# Minibinder interface with an actinomycete GntR family regulator

A tryptophan in a short turn between two strands is the most distinctive residue of this site, on a GntR family transcriptional regulator from Actinomycetes. Beside the turn lies a helical surface rich in arginine and glutamate.

Target sequence: MRVLDALSEDIREGRIGAGERIPSEAELCARFKVARETARRAVRELRERGVVYTEWGKGTFVRSAESNQGDA

Starting minibinder, 93 residues: SMSVAEKIVKFLEEDFKETLKKFKAKMEYKIEGDEVTLYIDNKIVAEDLYLGSKAELGLLLKANGLEPPKDVKPEIKEVNGKKAVIYKILKKQ

Computed backbone of the complex, before any changes:
């Protein structure tokens, strides 16, 4: 998925660091020229993978590697 | 003009229009004072309503003097086999 791959790369390469906000679904739609559900699905997948966490009404943020790994 | 509750519903209807269509899901709503209840017949859509960041909705709430999540709090429960997502507006005054 193009949106998911781009965000994953940005996070992996540190362009969006731990604790930083990822673009909102509206911003993703504007940047990638995709439907709202396409952007929403990408964010849903990152949340399910534990790469991001959500603060309702504020945004979605990159989880720290320590939180993400849990077992280290 | 519209109440904050009505603004929330209008925002969510537009924001979820394509998602509802993709999942062939329906969303109905009820406004009771400072409480918005959304009834959704699809679990994934309901969880997006409950778990999603709602960053733009948060900006709308701030423009109306409300600071999420302190002043507006999402809840989710099941009613008659459907998910209900409830946004409680927790006014201080």
């Amino acid at each position: 998925m193009r949106v998911l791959d781009a965000l994953s790369e940005d996070i992996r390469e540190g362009r969006i660091g731990a604790g930083e906000r990822i673009p909102s679904e509206a911003e993703l739609c504007a940047r990638f020229k995709v439907a709202r559900e396409t952007a929403r699905r990408a964010v849903r997948e990152l949340r399910e993978r534990g790469v991001v966490y959500t603060e309702w009404g504020k945004g979605t943020f990159v989880r720290s590697a320590e939180s993400n790994q849990g077992d280290a | 003009s519209m109440s904050v509750a009505e603004k929330i519903v209008k925002f969510l209807e537009e924001d979820f229009k394509e998602t509802l269509k993709k999942f062939k899901a329906k969303m109905e709503y009820k406004i009771e004072g400072d409480e918005v209840t959304l009834y959704i017949d699809n679990k994934i859509v309901a969880e997006d309503l409950y778990l999603g960041s709602k960053a733009e909705l948060g900006l709308l709430l701030k423009a109306n003097g409300l600071e999420p999540p302190k002043d507006v709090k999402p809840e989710i429960k099941e009613v008659n086999g459907k998910k209900a997502v409830i946004y409680k507006i927790l006014k201080k005054q």

All structures and binding effects described here are computed, and none is measured.

In the starting design, binder L57, L61, P68, V72, P74 and Y87 gather around the tryptophan, target W56. Binder helices 1 and 2 face target R36, E37, R40, R44 and R47. Each trial alters the incumbent, the best design so far, and is compared with it. Substitutions are always in the binder.

## The loop before binder helix 3

Trial 1 is K54->R. The loop lysine rests against target W56. With K54->R installed, the design is predicted to prove a superior binder, and it becomes the incumbent. Arginine keeps the tryptophan contact and forms a salt bridge with target E25, despite approaching the like-charged target R40. Its broad guanidinium group probably helps it span the ring and the acid. Elsewhere, binder L51 gains a backbone hydrogen bond to target T54, and binder E67 pairs with target K58.

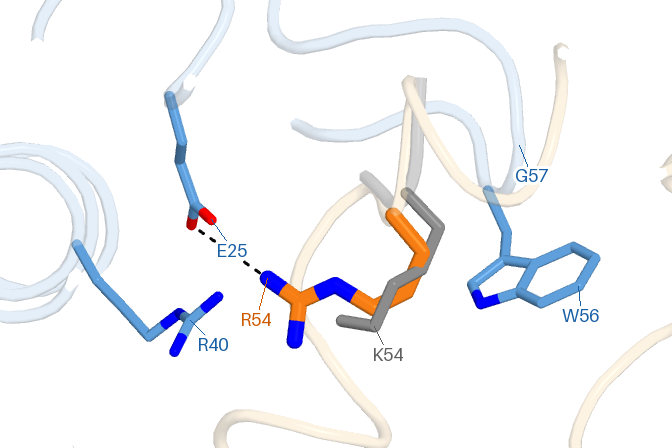
K54->R with target E25, R40, W56 and G57; close-ups show the old side chain in gray, the new one in orange and target residues in blue. Each close-up shows one of several predicted models, with close polar atoms joined by dashes; some don't hold up in repeat predictions, and the text doesn't count them.

Trial 2 is F16->Q + R54->M. F16, in helix 1, lies against target R40, while R54 links target E25 and W56. Per the model, the pair probably lowers affinity sharply. The variant cannot be placed reliably on the target. Losing the aromatic cover for R40, the salt bridge or both could be responsible.

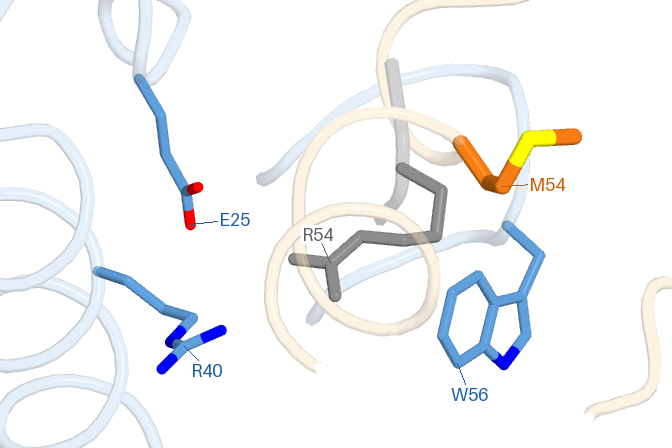
R54->M with target E25, R40 and W56.

Trial 3, R54->H + P68->M, changes the same arginine and a loop proline that touches target W56 and G57. The modelled interaction loses a great deal of strength against the incumbent. Both new residues reach W56 and methionine still meets G57, but the salt bridges to target E25 and K58 disappear, and binder V72 leaves the tryptophan. A shorter side chain at 54 and a looser loop at 68 may both contribute.

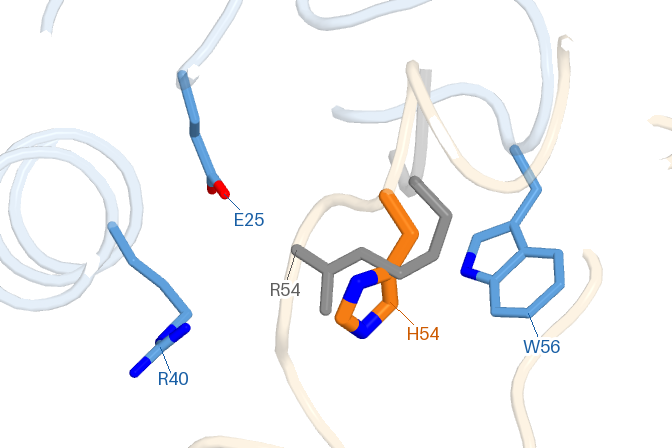
R54->H with target E25, R40 and W56.

Trial 4, R54->S + P69->Q, pairs the arginine with a loop proline that only grazes target W56 and K58. Against the incumbent, the variant ties on predicted affinity and is not carried forward. Serine gives up target E25 and W56 and just brushes G57, while Q69 hydrogen-bonds to the W56 backbone. That bond may offset the loss; in any case, the E25 salt bridge appears dispensable in this combination.

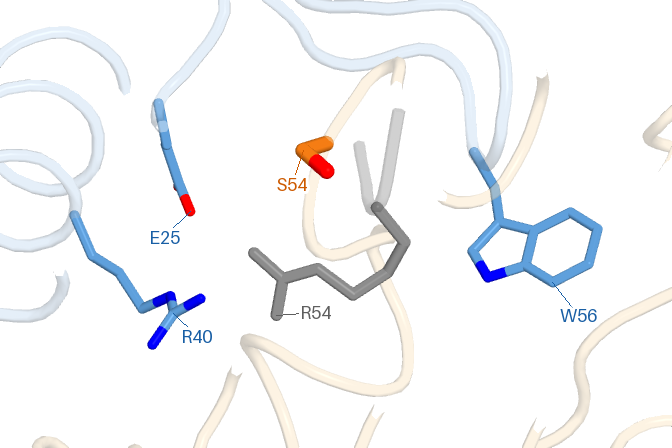
R54->S with target E25, R40 and W56.

## The target's arginine face and tryptophan turn

Trial 5 is I44->L + D48->I, both in helix 2. Binder I44 is at the edge of contact with target R44, whereas D48 lies against target R40 and forms salt bridges with target R44 and R47. This form is predicted to perform far worse than the incumbent. No dependable binding arrangement emerges. Putting a hydrocarbon in place of a carboxylate among arginines is the likelier cause, though the substitutions are not tested separately.

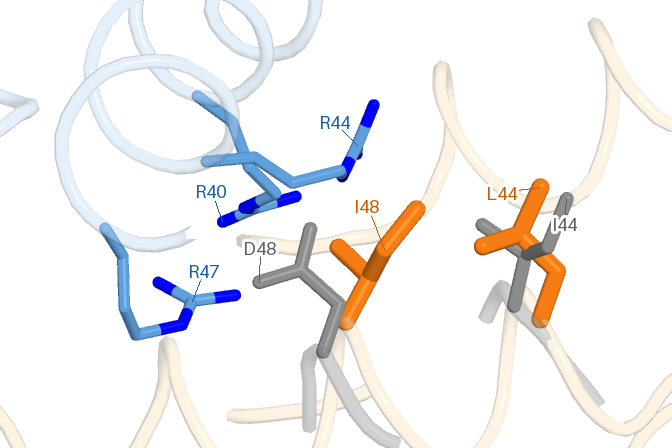
I44->L + D48->I, overlaid on the incumbent's pose, with target R40, R44 and R47.

Trial 6 is F16->D + P68->D, replacing the ring against target R40 and the proline against target W56 and G57. The mutant should, by the model, bind much less avidly than the incumbent. Its position on the target is uncertain. Aspartate could in principle pair with R40, but both substitutions trade nonpolar surface for charge, which may disturb the interface or the binder's own fold.

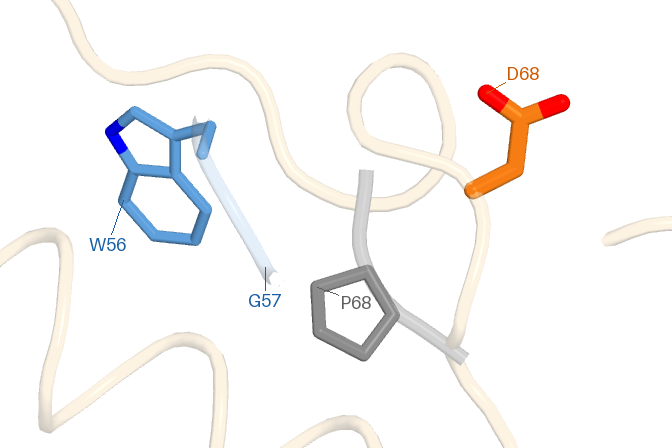
P68->D with target W56 and G57.

Trial 7 is D15->N + D48->T. D15, in helix 1, forms salt bridges with target R36 and R40 and sits near target E25; D48 pairs with target R44 and R47. With both installed, the design is expected to be a far inferior binder. The model settles on no trustworthy complex. Both replacements are polar but neutral, suggesting that the arginines need negative charge at one or both positions.

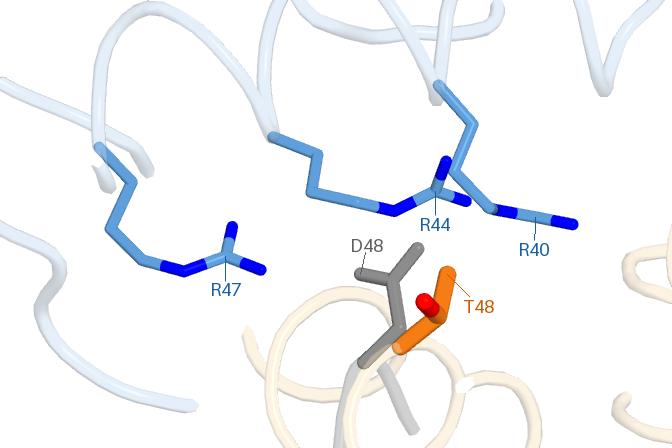
D48->T, overlaid on the incumbent's pose, with target R40, R44 and R47.

Trial 8 is V72->L, in strand 3, where the valine touches target W56. Per the model, it probably cuts affinity heavily. Leucine still meets the ring, and although binder E67 loses its salt bridge to target K58, the contacts do not explain so large a drop. The space may be too tight for a longer side chain.

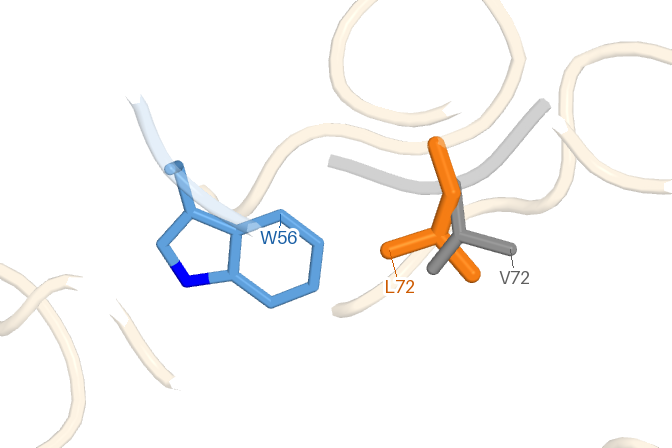
V72->L with target W56.

Trial 9 is S53->T + P68->S. The loop serine touches target T54 and G59 and shares a backbone hydrogen bond with target G57; P68 meets target W56 and G57. The variant's computed interaction is much weaker than the incumbent's. T53 retains only target T54, and S68 only W56. Binder R54 also leaves the tryptophan, and binder E56 loses its hydrogen bond to target S24. Threonine's branching or the missing proline may shift the binder along the turn.

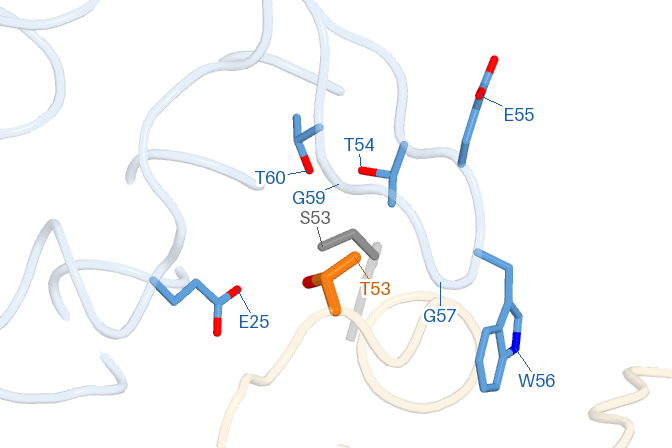
S53->T with target E25, T54, E55, W56, G57, G59 and T60.

## Binder helix 3 and its neighbours

Trial 10 is E56->A, in helix 3. The glutamate hydrogen-bonds to target S24 and the backbone of target A26, and also rests on A26. Against the incumbent, the variant loses heavily on predicted affinity. Alanine makes no lasting contact, and binder E18 and T19 lose contacts with target R36 and E37. The carboxylate probably anchors the binder at the start of a target helix, where exposed backbone amides welcome negative charge.

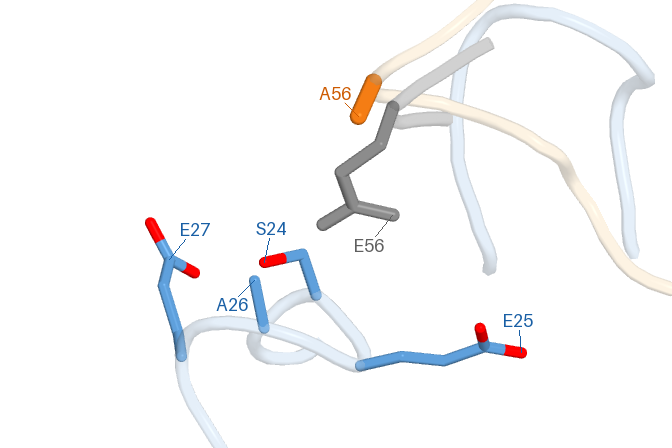
E56->A with target S24, E25, A26 and E27.

Trial 11 is S53->N + A55->Y. S53 lies along target T54, G57 and G59, while A55, in helix 3, only skims target G57, K58 and G59. This form is predicted to perform better than the incumbent and replaces it, with R54 retained. N53 keeps the G57 backbone bond and the G59 contact and adds a hydrogen bond to target T60. Y55 spreads across target R21, S24 and K58, whose long basic side chains suit an aromatic ring. These gains apparently outweigh the loss of binder contacts with target R47 and T54, but neither substitution can be credited alone.

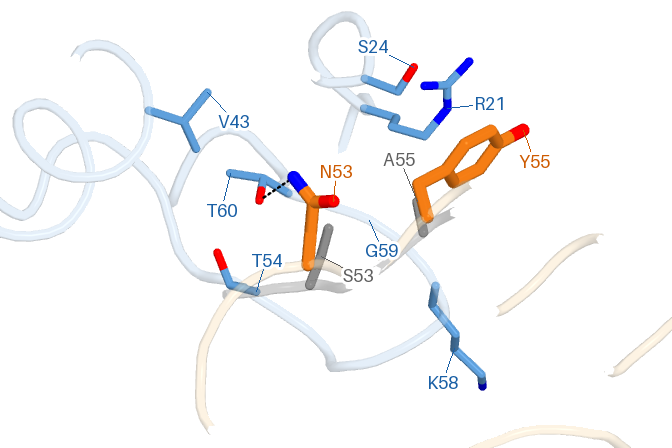
S53->N + A55->Y with target R21, S24, V43, T54, K58, G59 and T60.

Trial 12 is L49->F + L61->Q. L49, in helix 2, makes a backbone hydrogen bond with target W56, and L61, in helix 3, lies against that residue. The mutant is expected to bind far less avidly than the incumbent. F49 keeps the bond and adds packing with the tryptophan, but Q61 has no stable target contact, and binder T19 loses its hydrogen bond to target E37. A polar gap in the pocket, crowding by phenylalanine or both may be the cause.

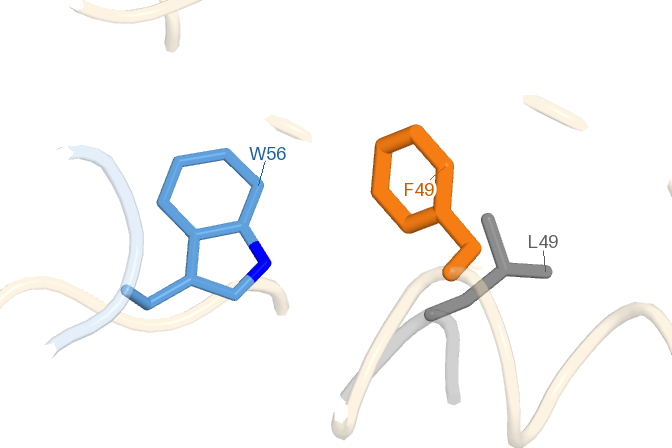
L49->F with target W56.

Trial 13 is E18->Y + G52->E. E18, in helix 1, hydrogen-bonds to the backbone of target R36, and the loop glycine is marginally in contact with target R47, T54 and W56. With the pair installed, the design is predicted to be a much poorer binder. Y18 finds no consistent partner. E52 forms a salt bridge with target R40 but presses against the like-charged target E25, and binder L49 loses its bond to target W56. Repulsion, a distorted loop or the missing R36 bond could each outweigh the new ion pair.

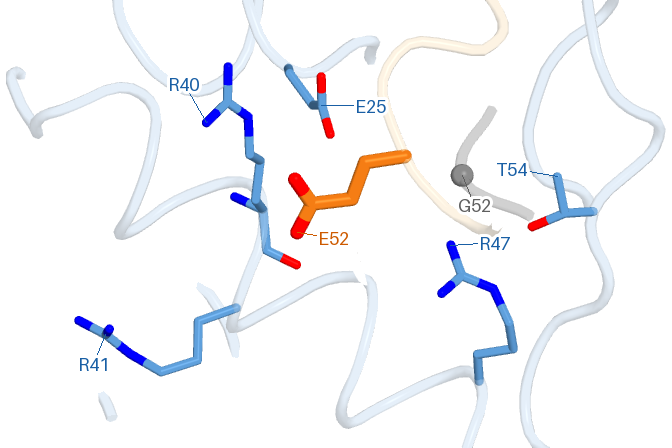
G52->E with target E25, R40, R41, R47 and T54.

Trial 14 is E56->I, at the glutamate that bonds to target S24 and rests on target A26. Per the model, it probably reduces affinity greatly. Isoleucine scarcely reaches A26 and cannot hydrogen-bond to S24. Together with the alanine result, this suggests that the position needs its polar end and that nonpolar bulk cannot stand in for it.

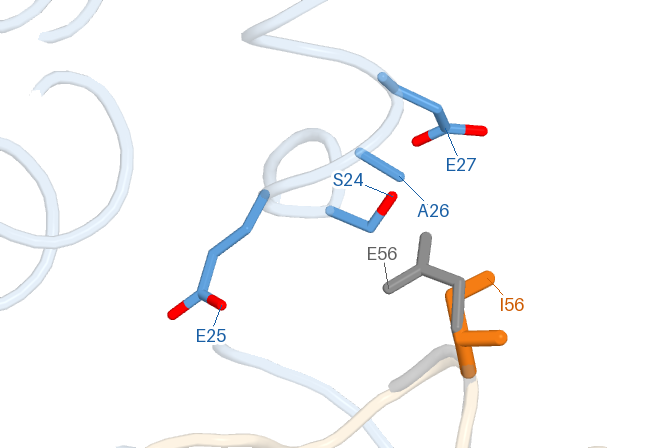
E56->I with target S24, E25, A26 and E27.

## Binder helix 2 and the loops around the tryptophan

Trial 15 is I44->Y + Y50->D, both in helix 2. Binder I44 has only glancing contact with target R44, as Y50 does with target W56. The modelled interaction falls far below the incumbent's in strength. The variant has no well-defined placement. Such slight contacts do not explain the result; these residues may instead support the binder's fold.

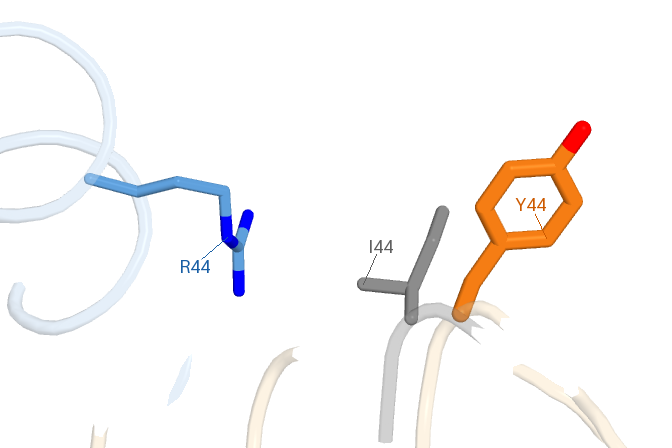
I44->Y, overlaid on the incumbent's pose, with target R44.

Trial 16 is L49->I, at the leucine whose backbone bonds to target W56. Against the incumbent, the variant loses by a wide margin on predicted affinity. I49 drops the bond and hardly meets the tryptophan. Binder N53 also loses its backbone bond to target G57, and binder R54 its contact with W56. Branching next to the backbone probably displaces this whole segment.

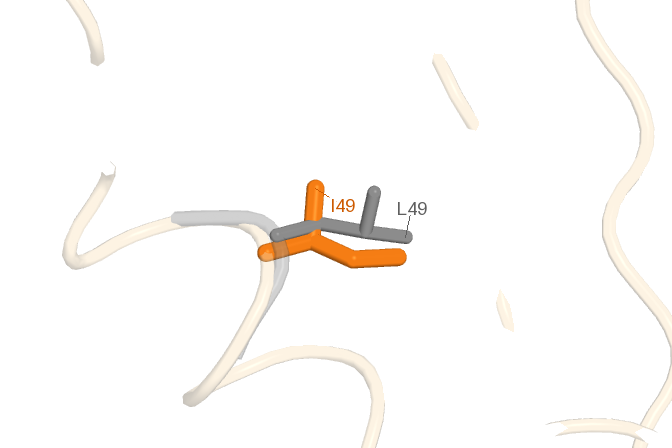
Close-up of L49->I.

Trial 17 is R54->Q, changing the link between target E25 and W56 on its own. This form is predicted to perform worse than the incumbent. Glutamine keeps the tryptophan contact but not the salt bridge. Binder N53 loses its hydrogen bonds to target G57 and T60, although binder D48 regains target R47. Arginine seems to help seat the loop here, even though serine was tolerated alongside Q69 in an earlier incumbent.

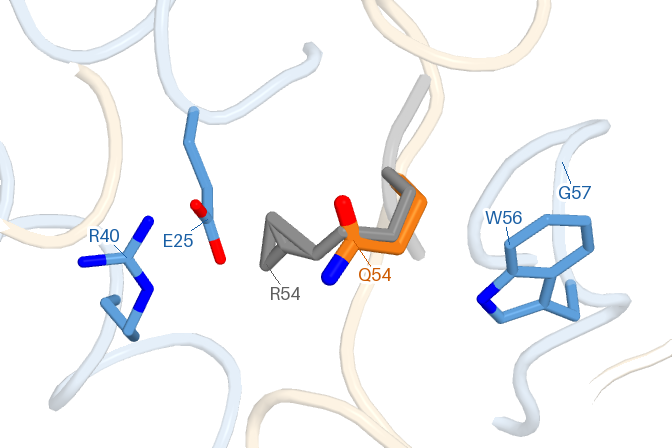
R54->Q with target E25, R40, W56 and G57.

Trial 18 is P68->Q + P69->D. P68 lies against target W56 and G57, and P69 now against target K58. The mutant should, in the model, bind much less avidly than the incumbent. Q68 keeps the proline's partners, but D69 only brushes W56 and K58, forming no salt bridge. Binder E18 and L49 lose their hydrogen bonds to target R36 and W56. The prolines may hold the loop in a shape that the wider interface depends on.

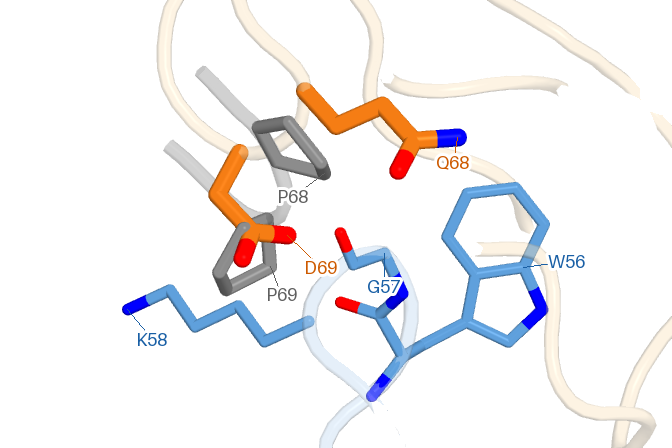
P68->Q + P69->D with target W56, G57 and K58.

## What the target wants from a binder

The best design comes from trial 11 and carries S53->N + K54->R + A55->Y. Its predicted binding is far better than that of the starting design, and the model is confident of its interface.

Final sequence: SMSVAEKIVKFLEEDFKETLKKFKAKMEYKIEGDEVTLYIDNKIVAEDLYLGNRYELGLLLKANGLEPPKDVKPEIKEVNGKKAVIYKILKKQ

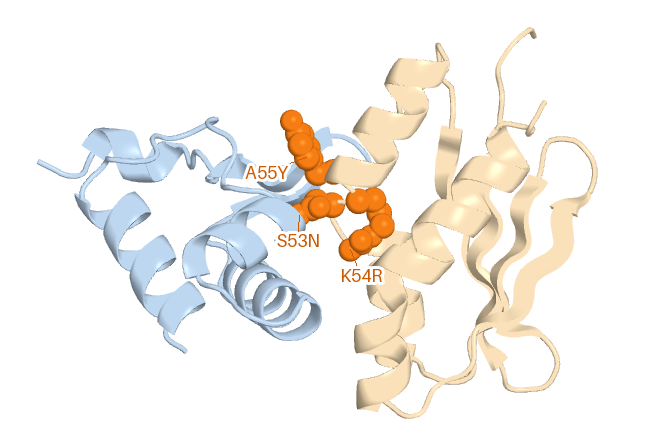
The whole final complex, with the target in pale blue, the binder in pale orange and side chains that differ from the start as orange spheres.

The predictions favor a closely fitted, largely nonpolar pocket for target W56, lined by binder L57, L61, P68, V72, P74 and Y87, with the backbone of L49 supplying a hydrogen bond. Even the conservative L49->I and V72->L are costly. Every variant lacking P68 also fares far worse, though each carries a second substitution.

Beside the pocket, they favor an arginine at binder position 54 to reach both target E25 and W56, and a glutamate at binder position 56 to bond with target S24. Asparagine at 53 and tyrosine at 55 are favored as a pair, the first bonding to target G57 and T60 and the second covering target R21, S24 and K58.

On the arginine face, they favor keeping the acids D15 and D48 opposite target R36, R40 and R44, and the ring of F16 against target R40, although this evidence comes only from paired substitutions. Binder E18 bonds to the target R36 backbone, while T19, K22 and F23, left unchanged throughout, meet target E37.

The changes to avoid are neutralizing those acids, making binder position 56 nonpolar, and reshaping the tryptophan pocket or adding polar groups to its lining. A new contact, such as that of binder F49 or E52, does not by itself mean stronger predicted binding when established ones are lost.